# Reading a nanobody interface through its mutations

The target is a damage-inducible protein from the PVC group of bacteria, or possibly one domain of it: MVVETSRFGKDLERQLRRGRDPRRFAAVMRLLVARQTLPAALRDHALTGPWSGCRDCHVEPDWILIYEVTPTELILHRTGTHSDLF

The starting binder is a 125-residue nanobody (VHH): QVQLVESGGGLVQTGGSLRLSCAASGRTSSIKIVGWFRQAPGKEREFVSSISWSGGITFYANSVKGRFTISRDNAKNTVYLQMNSLKAEDTAVYYCAASGSSVFYPGEPEDYEYWGQGTQVTVSS

The two are predicted to dock like this:
């Protein structure tokens, strides 16, 4: 099951209004929903500190998705540039 | 659920224009995206254009970019596809589709839960 936080929804809309290609985001989402290993180019890795338990991957070099995987859910927390999120 | 009804199809000469409408009813608050697809005889259904319901963010197939314009009237729960400079290859049944999720936007046909009946567009010389 995919869970989108309210903040994630606003984040995604902002990236699309900036002219980001939604198909790149969709391609990452198809892999995550299928629970497949992400390609190395997406630089998927675990986060620490305030985001402990979450993962970071790069839809594009400066387009980050912060997400969390539980046994039953894929939780989309935030998305945006490094500057937007950190 | 959501019902979608297309209208505005017809016969038009090459270079002409048509405006398609897609009226949404039912639980329209659940809609996140609306897309137009088309299917010519013997071909697979192909993406034409899409619009996000709340933000008005549009996307177009390369084959129609610059000629077609998608728009939305929030007050009428209606999405329009203005088709200009029509060509013979635009001949197809045009379908309106809607989805309650935007994470696969603009999406493939299987990403859309709700479909209209289709409206025929025929472009003749």
């Amino acid at each position: 099951m995919v869970v989108e936080t309210s903040r994630f929804g606003k984040d995604l809309e902002r990236q699309l209004r900036r002219g980001r290609d939604p198909r790149r985001f969709a391609a990452v989402m198809r892999l995550l929903v299928a629970r497949q290993t992400l390609p190395a180019a997406l630089r998927d890795h675990a986060l620490t500190g305030p985001w402990s338990g979450c993962r970071d991957c790069h839809v594009e070099p400066d387009w980050i998705l912060i997400y969390e995987v539980t046994p039953t859910e894929l939780i989309l927390h935030r998305t945006g540039t490094h500057s937007d999120l950190f | 659920q959501v019902q979608l009804v297309e209208s505005g199809g017809g016969l038009v000469q090459t270079g002409g224009s048509l405006r398609l409408s897609c009226a949404a009813s039912g639980r329209t608050s659940s809609i996140k995206i609306v897309g137009w697809f088309r299917q010519a005889p013997g071909k697979e259904r192909e993406f034409v254009s899409s619009i996000s319901w709340s933000g008005g963010i549009t996307f177009y197939a390369n084959s129609v970019k610059g000629r077609f314009t998608i728009s939305r009237d929030n007050a009428k729960n209606t999405v329009y596809l203005q088709m200009n400079s029509l060509k013979a290859e635009d001949t197809a049944v045009y379908y309106c589709a809607a989805s309650g999720s935007s994470v696969f936007y603009p999406g493939e046909p299987e990403d859309y839960e709700y479909w209209g009946q289709g409206t025929q567009v025929t472009v003749s010389s």

Residues are numbered sequentially along each chain, without an antibody numbering scheme. Every effect described rests on a computed assessment of the interface, so structures and outcomes alike are predictions rather than measurements.

The site is mostly helical. It mixes nonpolar target residues (F8, L12, L16, P22, F25, M29) with charged ones (E13, R17, R23, R30, and E4 on a strand).

From the binder's CDR2 loop, the G55 backbone hydrogen-bonds to target E13, I57 rests on target L16 and R17, and F59 lies against target P22 and R23. From CDR3, V103 meets target E4 and M29, F104 covers target M29 and R30, Y105 touches target P22, and P106 sits against target P22 and R23. Binder D111 forms a salt bridge with target R30.

All mutations are in the binder. Each variant is compared with the baseline, the best design up to that point.

## S54R/F59L

Would S54R/F59L make the binder better? Probably not; it looks worse. S54 only grazes target E13, while F59 lays its ring against target P22 and R23. Arginine could in principle pair with the glutamate, but leucine gives up the flat aromatic face that suits proline. The variant has no reliable predicted placement, and either mutation could be responsible.

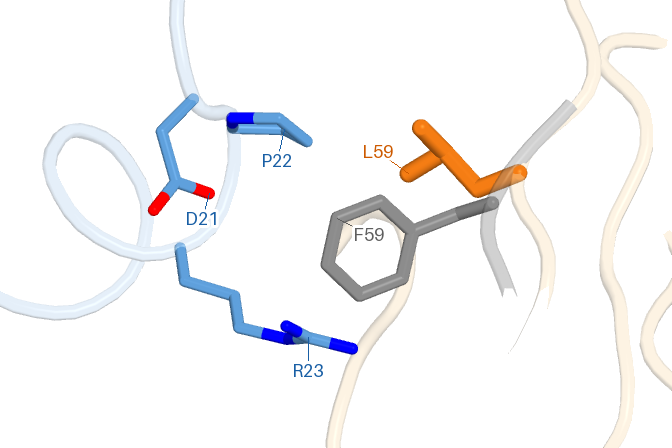
F59L near target D21, P22 and R23, with the old side chain gray, the new one orange and target residues blue, as in all close-ups. Throughout, dashed lines are the polar contacts of just the one model drawn; the text counts only contacts that most of the models share.

## S102Y/G107E

Is S102Y/G107E neutral as far as binding goes? No, it is predicted to be detrimental. S102 brushes target L12, and G107 makes no lasting target contact. A large ring may crowd the first position, or glutamate may restrict a loop that relies on glycine's flexibility. With no dependable model of the complex, both remain guesses.

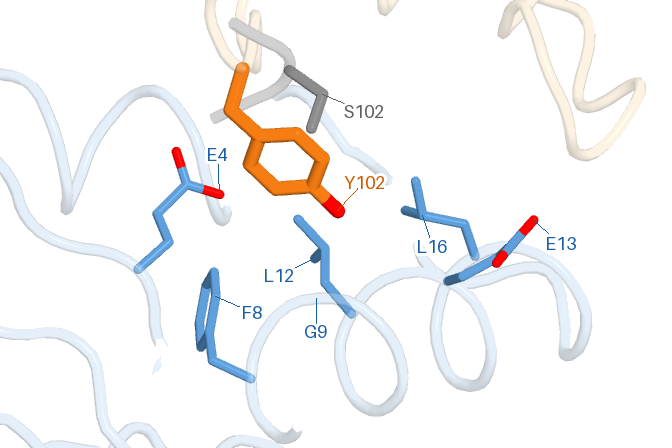
S102Y overlaid on the baseline pose, near target E4, F8 and L12.

## S54H/G55E

Which direction does affinity move with S54H/G55E? Downward, in the prediction. In the baseline, S54 and the G55 backbone both lie by target E13. A glutamate at 55 could bring like charges together, although the bulkier histidine may also matter. The variant's position on the target is uncertain.

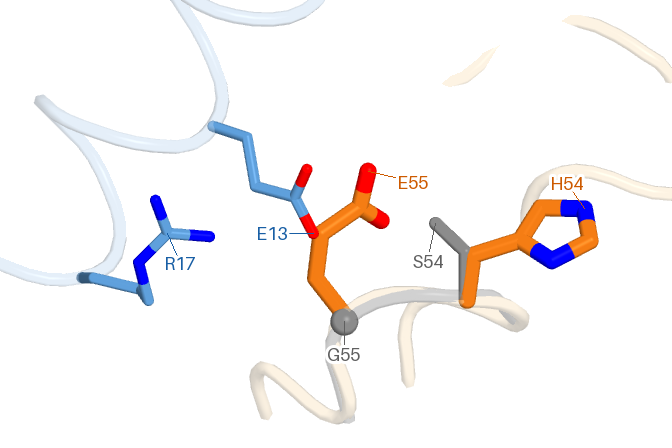
S54H/G55E overlaid on the baseline pose, beside target E13 and R17.

## F104P

Would F104P improve the binder? Probably not; it looks worse. F104 lies across target M29 and R30, where methionine and the long stem of arginine offer a good surface for a ring. Proline removes that ring and constrains the backbone, and either effect could explain why no convincing complex emerges.

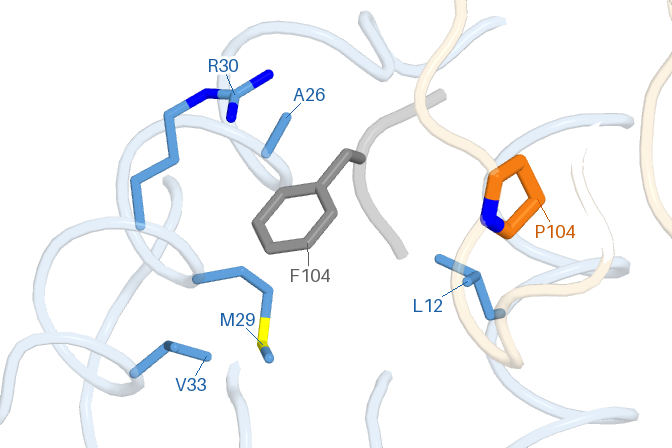
F104P overlaid on the baseline pose, near target A26, M29 and R30.

## P106L/G107P

Does P106L/G107P leave binding unchanged? No, the computed effect is harmful. P106 nestles against target P22 and R23, while G107 has no regular partner. Together the mutations shift a rigid proline one place along CDR3, which plausibly reshapes the loop. The new contacts cannot be read with confidence.

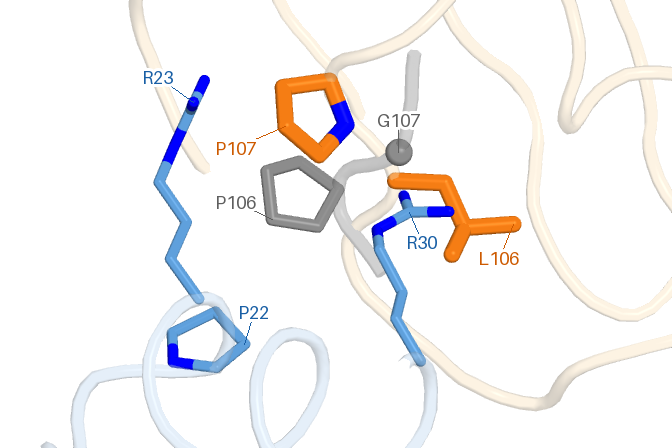
P106L/G107P overlaid on the baseline pose, with target P22, R23 and R30.

## S102K

Where does affinity go with S102K? It is expected to fall. Serine makes only glancing contact with target L12, yet this mutation alone leaves the binder without a trustworthy placement. Lysine might seem a good partner for nearby target E4, but the result suggests little room for a longer side chain.

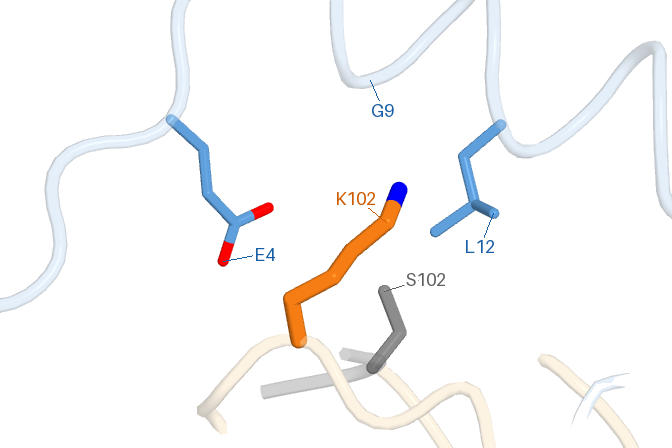
S102K overlaid on the baseline pose, near target E4, G9 and L12.

## I57P/Y105N

Would I57P/Y105N make a better binder? Probably not; it looks worse. I57 covers target L16 and R17, and Y105 touches target P22. Proline and asparagine each offer less nonpolar surface, so both loops may lose their hold. No clear binding arrangement is found, and the two effects cannot be separated.

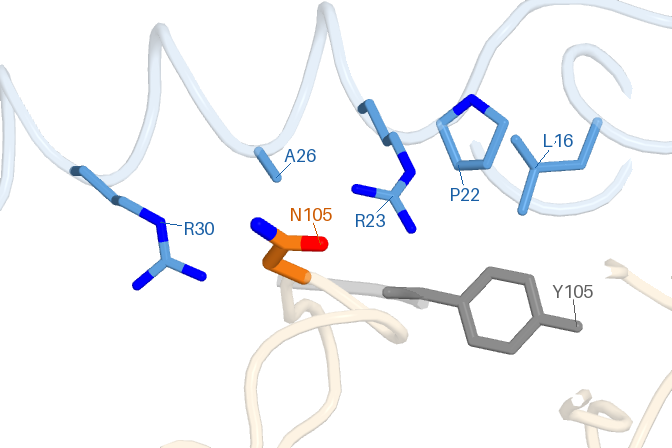
Y105N overlaid on the baseline pose, near target L16, P22 and A26.

## Y105F

Is Y105F a neutral change for binding? No, it is predicted to be beneficial. The ring rests on target P22 both before and after, and only the hydroxyl is removed. The retained contact does not explain the gain, though a polar group may be costly to bury in these nonpolar surroundings.

Y105F joins the baseline. In this model, the G55 backbone bonds to target R17, S102 hydrogen-bonds to target E4, I57 also reaches target E13, and V103 also meets target F8 and F25.

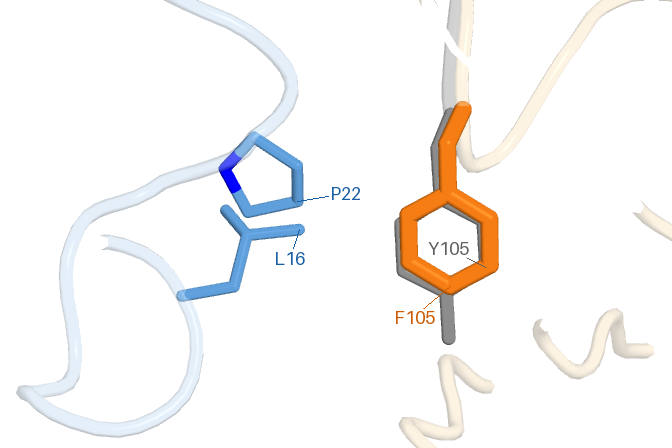
Y105F beside target L16 and P22.

## G55N/F104R

Which way does G55N/F104R move affinity? Sharply downward, by prediction. G55 bonds to target R17 through its backbone, whose shape asparagine might alter. Arginine at 104 replaces the ring over target M29 and R30 with a positive charge that R30 could repel. Either may contribute to the lack of a credible complex.

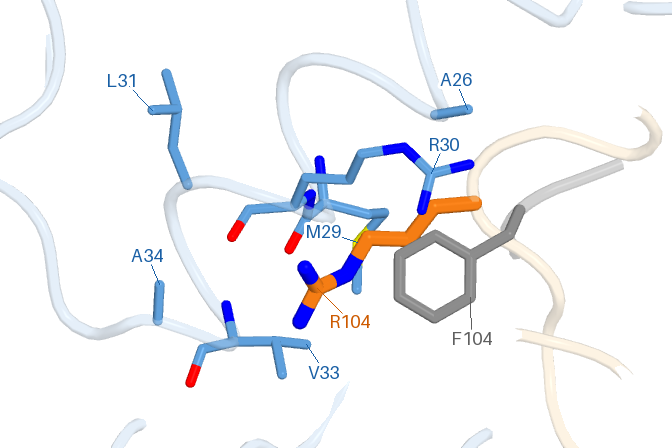
F104R overlaid on the baseline pose, near target M29, R30 and V33.

## I57L

Would I57L help the binder? Probably not; it looks worse. Isoleucine touches target E13, L16 and R17, whereas leucine keeps the first two and loses R17. These side chains have the same size and similar hydrophobicity, so the position of the branch appears to matter for fitting this helix.

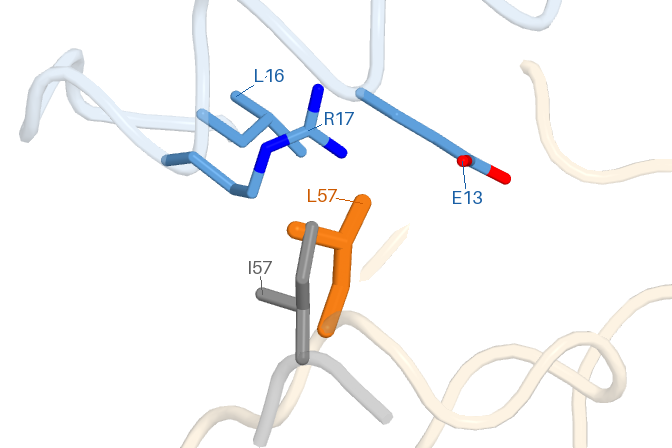
I57L with target E13, L16 and R17.

## F104P/F105V

Is binding indifferent to F104P/F105V? No, the predicted loss is large. The baseline's neighboring rings cover target M29, R30 and P22. Both replacements are nonpolar but much smaller, and the variant finds no reliable placement. F104P is already unfavorable alone, so this says little about valine at 105.

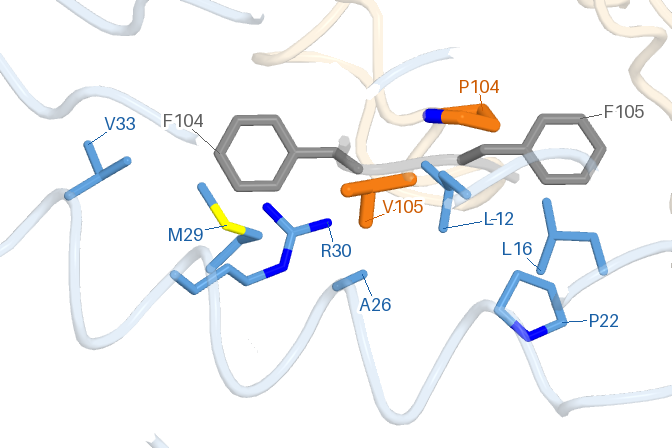
F104P/F105V overlaid on the baseline pose, near target P22, M29 and R30.

## F59I/F105H

What happens to affinity with F59I/F105H? It is expected to drop steeply. Both phenylalanines contact target P22, and F59 also meets target R23. Isoleucine lacks a flat face and histidine is smaller and more polar, so the packing around P22 may suffer twice. The modelled complex is too uncertain to tell.

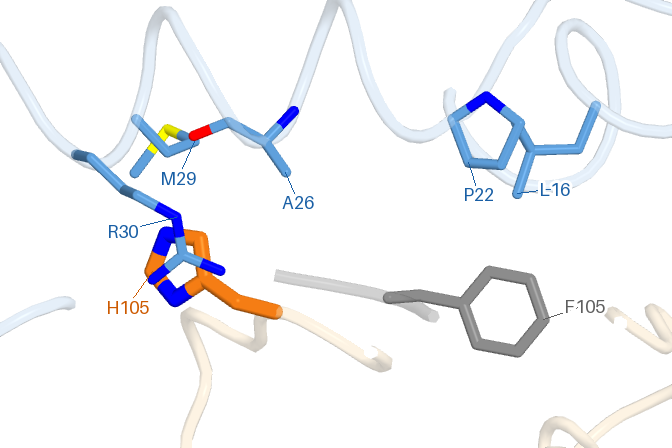
F105H overlaid on the baseline pose, near target L16, P22 and A26.

## S102N/D111W

Would S102N/D111W make the binder better? Probably not; it looks far worse. S102 hydrogen-bonds to target E4, and D111 pairs with target R30. Asparagine can still form hydrogen bonds but needs more room, while tryptophan cannot form a salt bridge. No dependable placement remains, and neither mutation can be singled out.

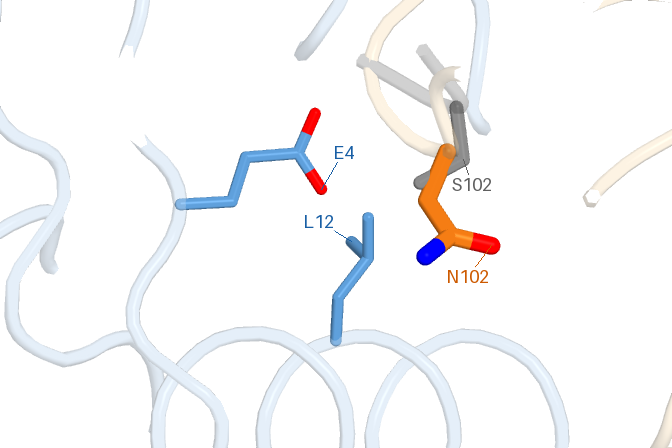
S102N near target E4 and L12.

## F104Y/E108T

Is F104Y/E108T neutral for binding? No, it is predicted to be strongly detrimental. F104 covers target M29 and R30, and E108 just reaches that arginine. Tyrosine may push a hydroxyl into a snug nonpolar contact, while threonine removes a negative charge near R30. The variant's contacts are unresolved, leaving both explanations open.

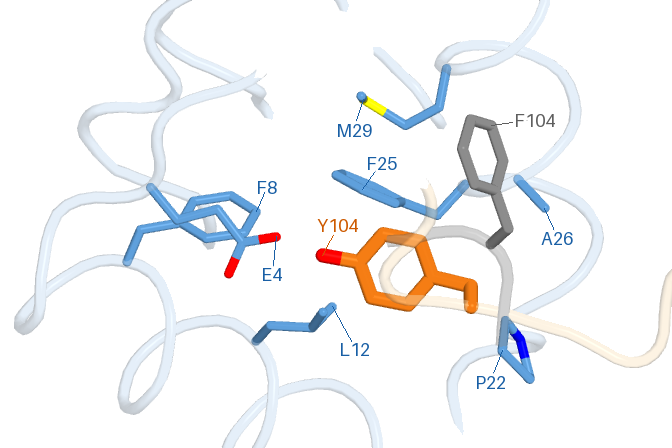
F104Y among target F8, L12, F25 and M29.

## V103Q/P106L

In which direction does V103Q/P106L take affinity? Far downward, as computed. V103 sits among target E4, F8, F25 and M29, a mostly nonpolar pocket that seems ill suited to glutamine's amide. Leucine also replaces the rigid P106 against target P22 and R23. Without a convincing complex, the cost cannot be divided between them.

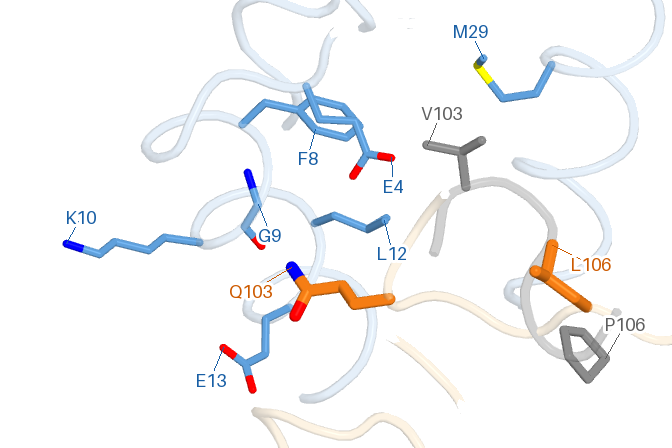
V103Q/P106L overlaid on the baseline pose, with target E4, F8 and M29.

## F104D

Would F104D give a better binder? Probably not; it looks much worse. Aspartate might be expected to attract target R30, but it removes the ring covering that residue and target M29, and the binder has no clear placement. Together with the proline, arginine and tyrosine variants, this suggests a need for a large, fully nonpolar side chain.

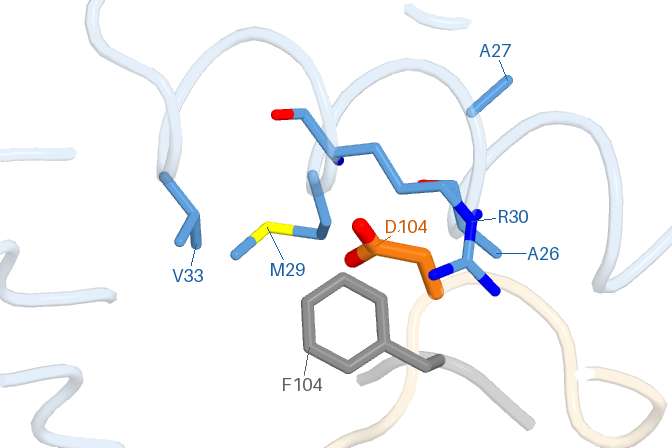
F104D overlaid on the baseline pose, near target A26, M29 and R30.

## F59W/G100V

Is F59W/G100V neutral as far as binding goes? No, the predicted effect is favorable. F59 touches target P22 and R23, while W59 contacts only P22 in this model. Position 100 has no consistent target contact as either glycine or valine, but the S102 backbone gains a hydrogen bond to target E4.

The broader ring may suit proline, or valine may steady CDR3. Neither is tested alone, and both enter the baseline.

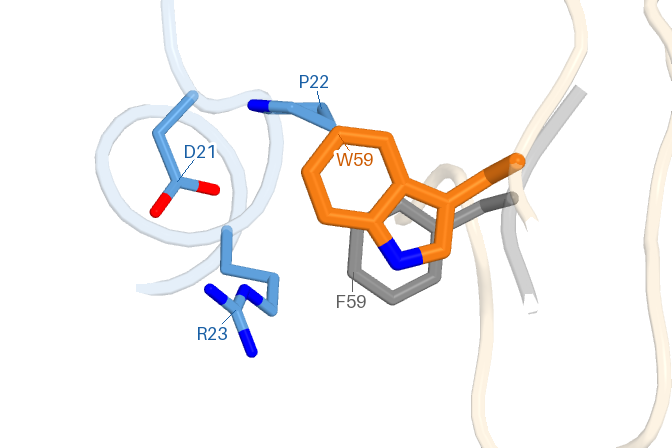
F59W beside target D21, P22 and R23.

## S52F/V103I

Which direction does affinity move with S52F/V103I? Strongly upward, in the prediction. S52 scarcely reaches target E13, whereas F52 lies against both E13 and L16 on that helix. I103 keeps valine's contacts with target E4, F8 and M29 but not F25. Elsewhere, S102 loses its hydrogen bonds to target E4, and F105 loses a contact with target L16.

Added nonpolar coverage plausibly outweighs these losses, though the credit belongs to the pair. Both mutations are kept.

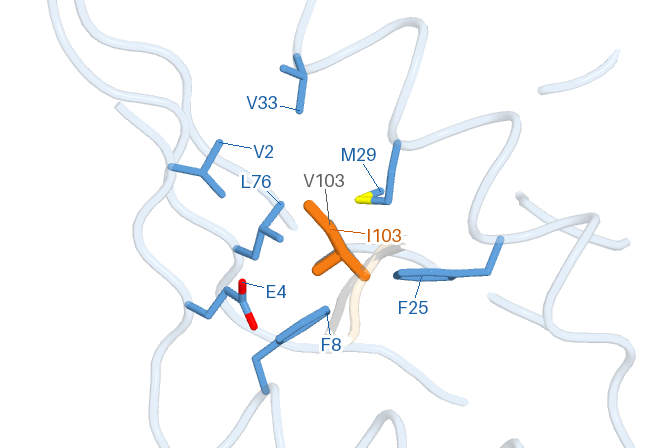
V103I among target E4, F8, F25 and M29.

## What this target wants from a binder

The best design overall carries S52F/F59W/G100V/V103I/Y105F: QVQLVESGGGLVQTGGSLRLSCAASGRTSSIKIVGWFRQAPGKEREFVSSIFWSGGITWYANSVKGRFTISRDNAKNTVYLQMNSLKAEDTAVYYCAASVSSIFFPGEPEDYEYWGQGTQVTVSS

It is predicted to bind far better than the starting nanobody, with a confidently modelled interface. In this model, W59 touches both P22 and R23 of the target, S54 hydrogen-bonds to target E13, and S101 hydrogen-bonds to target E4.

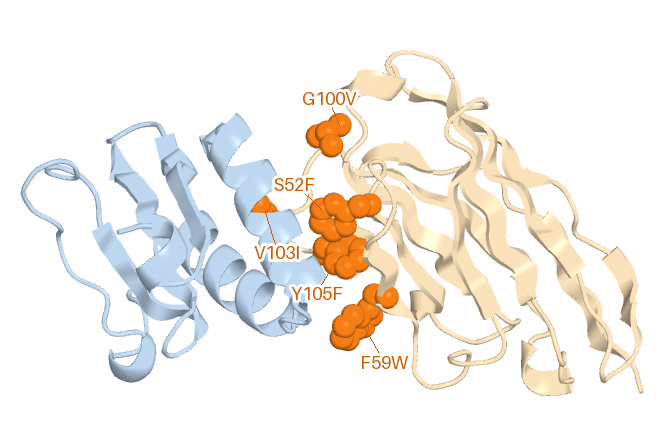
The whole final complex, with the target pale blue, the binder pale orange and side chains that differ from the start as orange spheres.

The predictions favor well-fitted nonpolar side chains along the target's helices. The clearest evidence comes from single mutations, which support F104 over target M29 and R30, phenylalanine rather than tyrosine at 105 against target P22, and isoleucine rather than leucine at 57 against target E13, L16 and R17.

Paired mutations add less certain support for F52 over target L16, a large aromatic ring at 59, a branched nonpolar residue at 103 beside target F8 and M29, and valine at 100. They also favor keeping P106, the glycines at 55 and 107, small serines at 54 and 102, and the salt bridge from D111 to target R30.

The changes to avoid, on these predictions, are shrinking the aromatic rings, making the nonpolar contacts polar, and adding or moving prolines in the loops. A charged target residue nearby is not reason enough to add the opposite charge, since S102K and F104D are both predicted to weaken binding.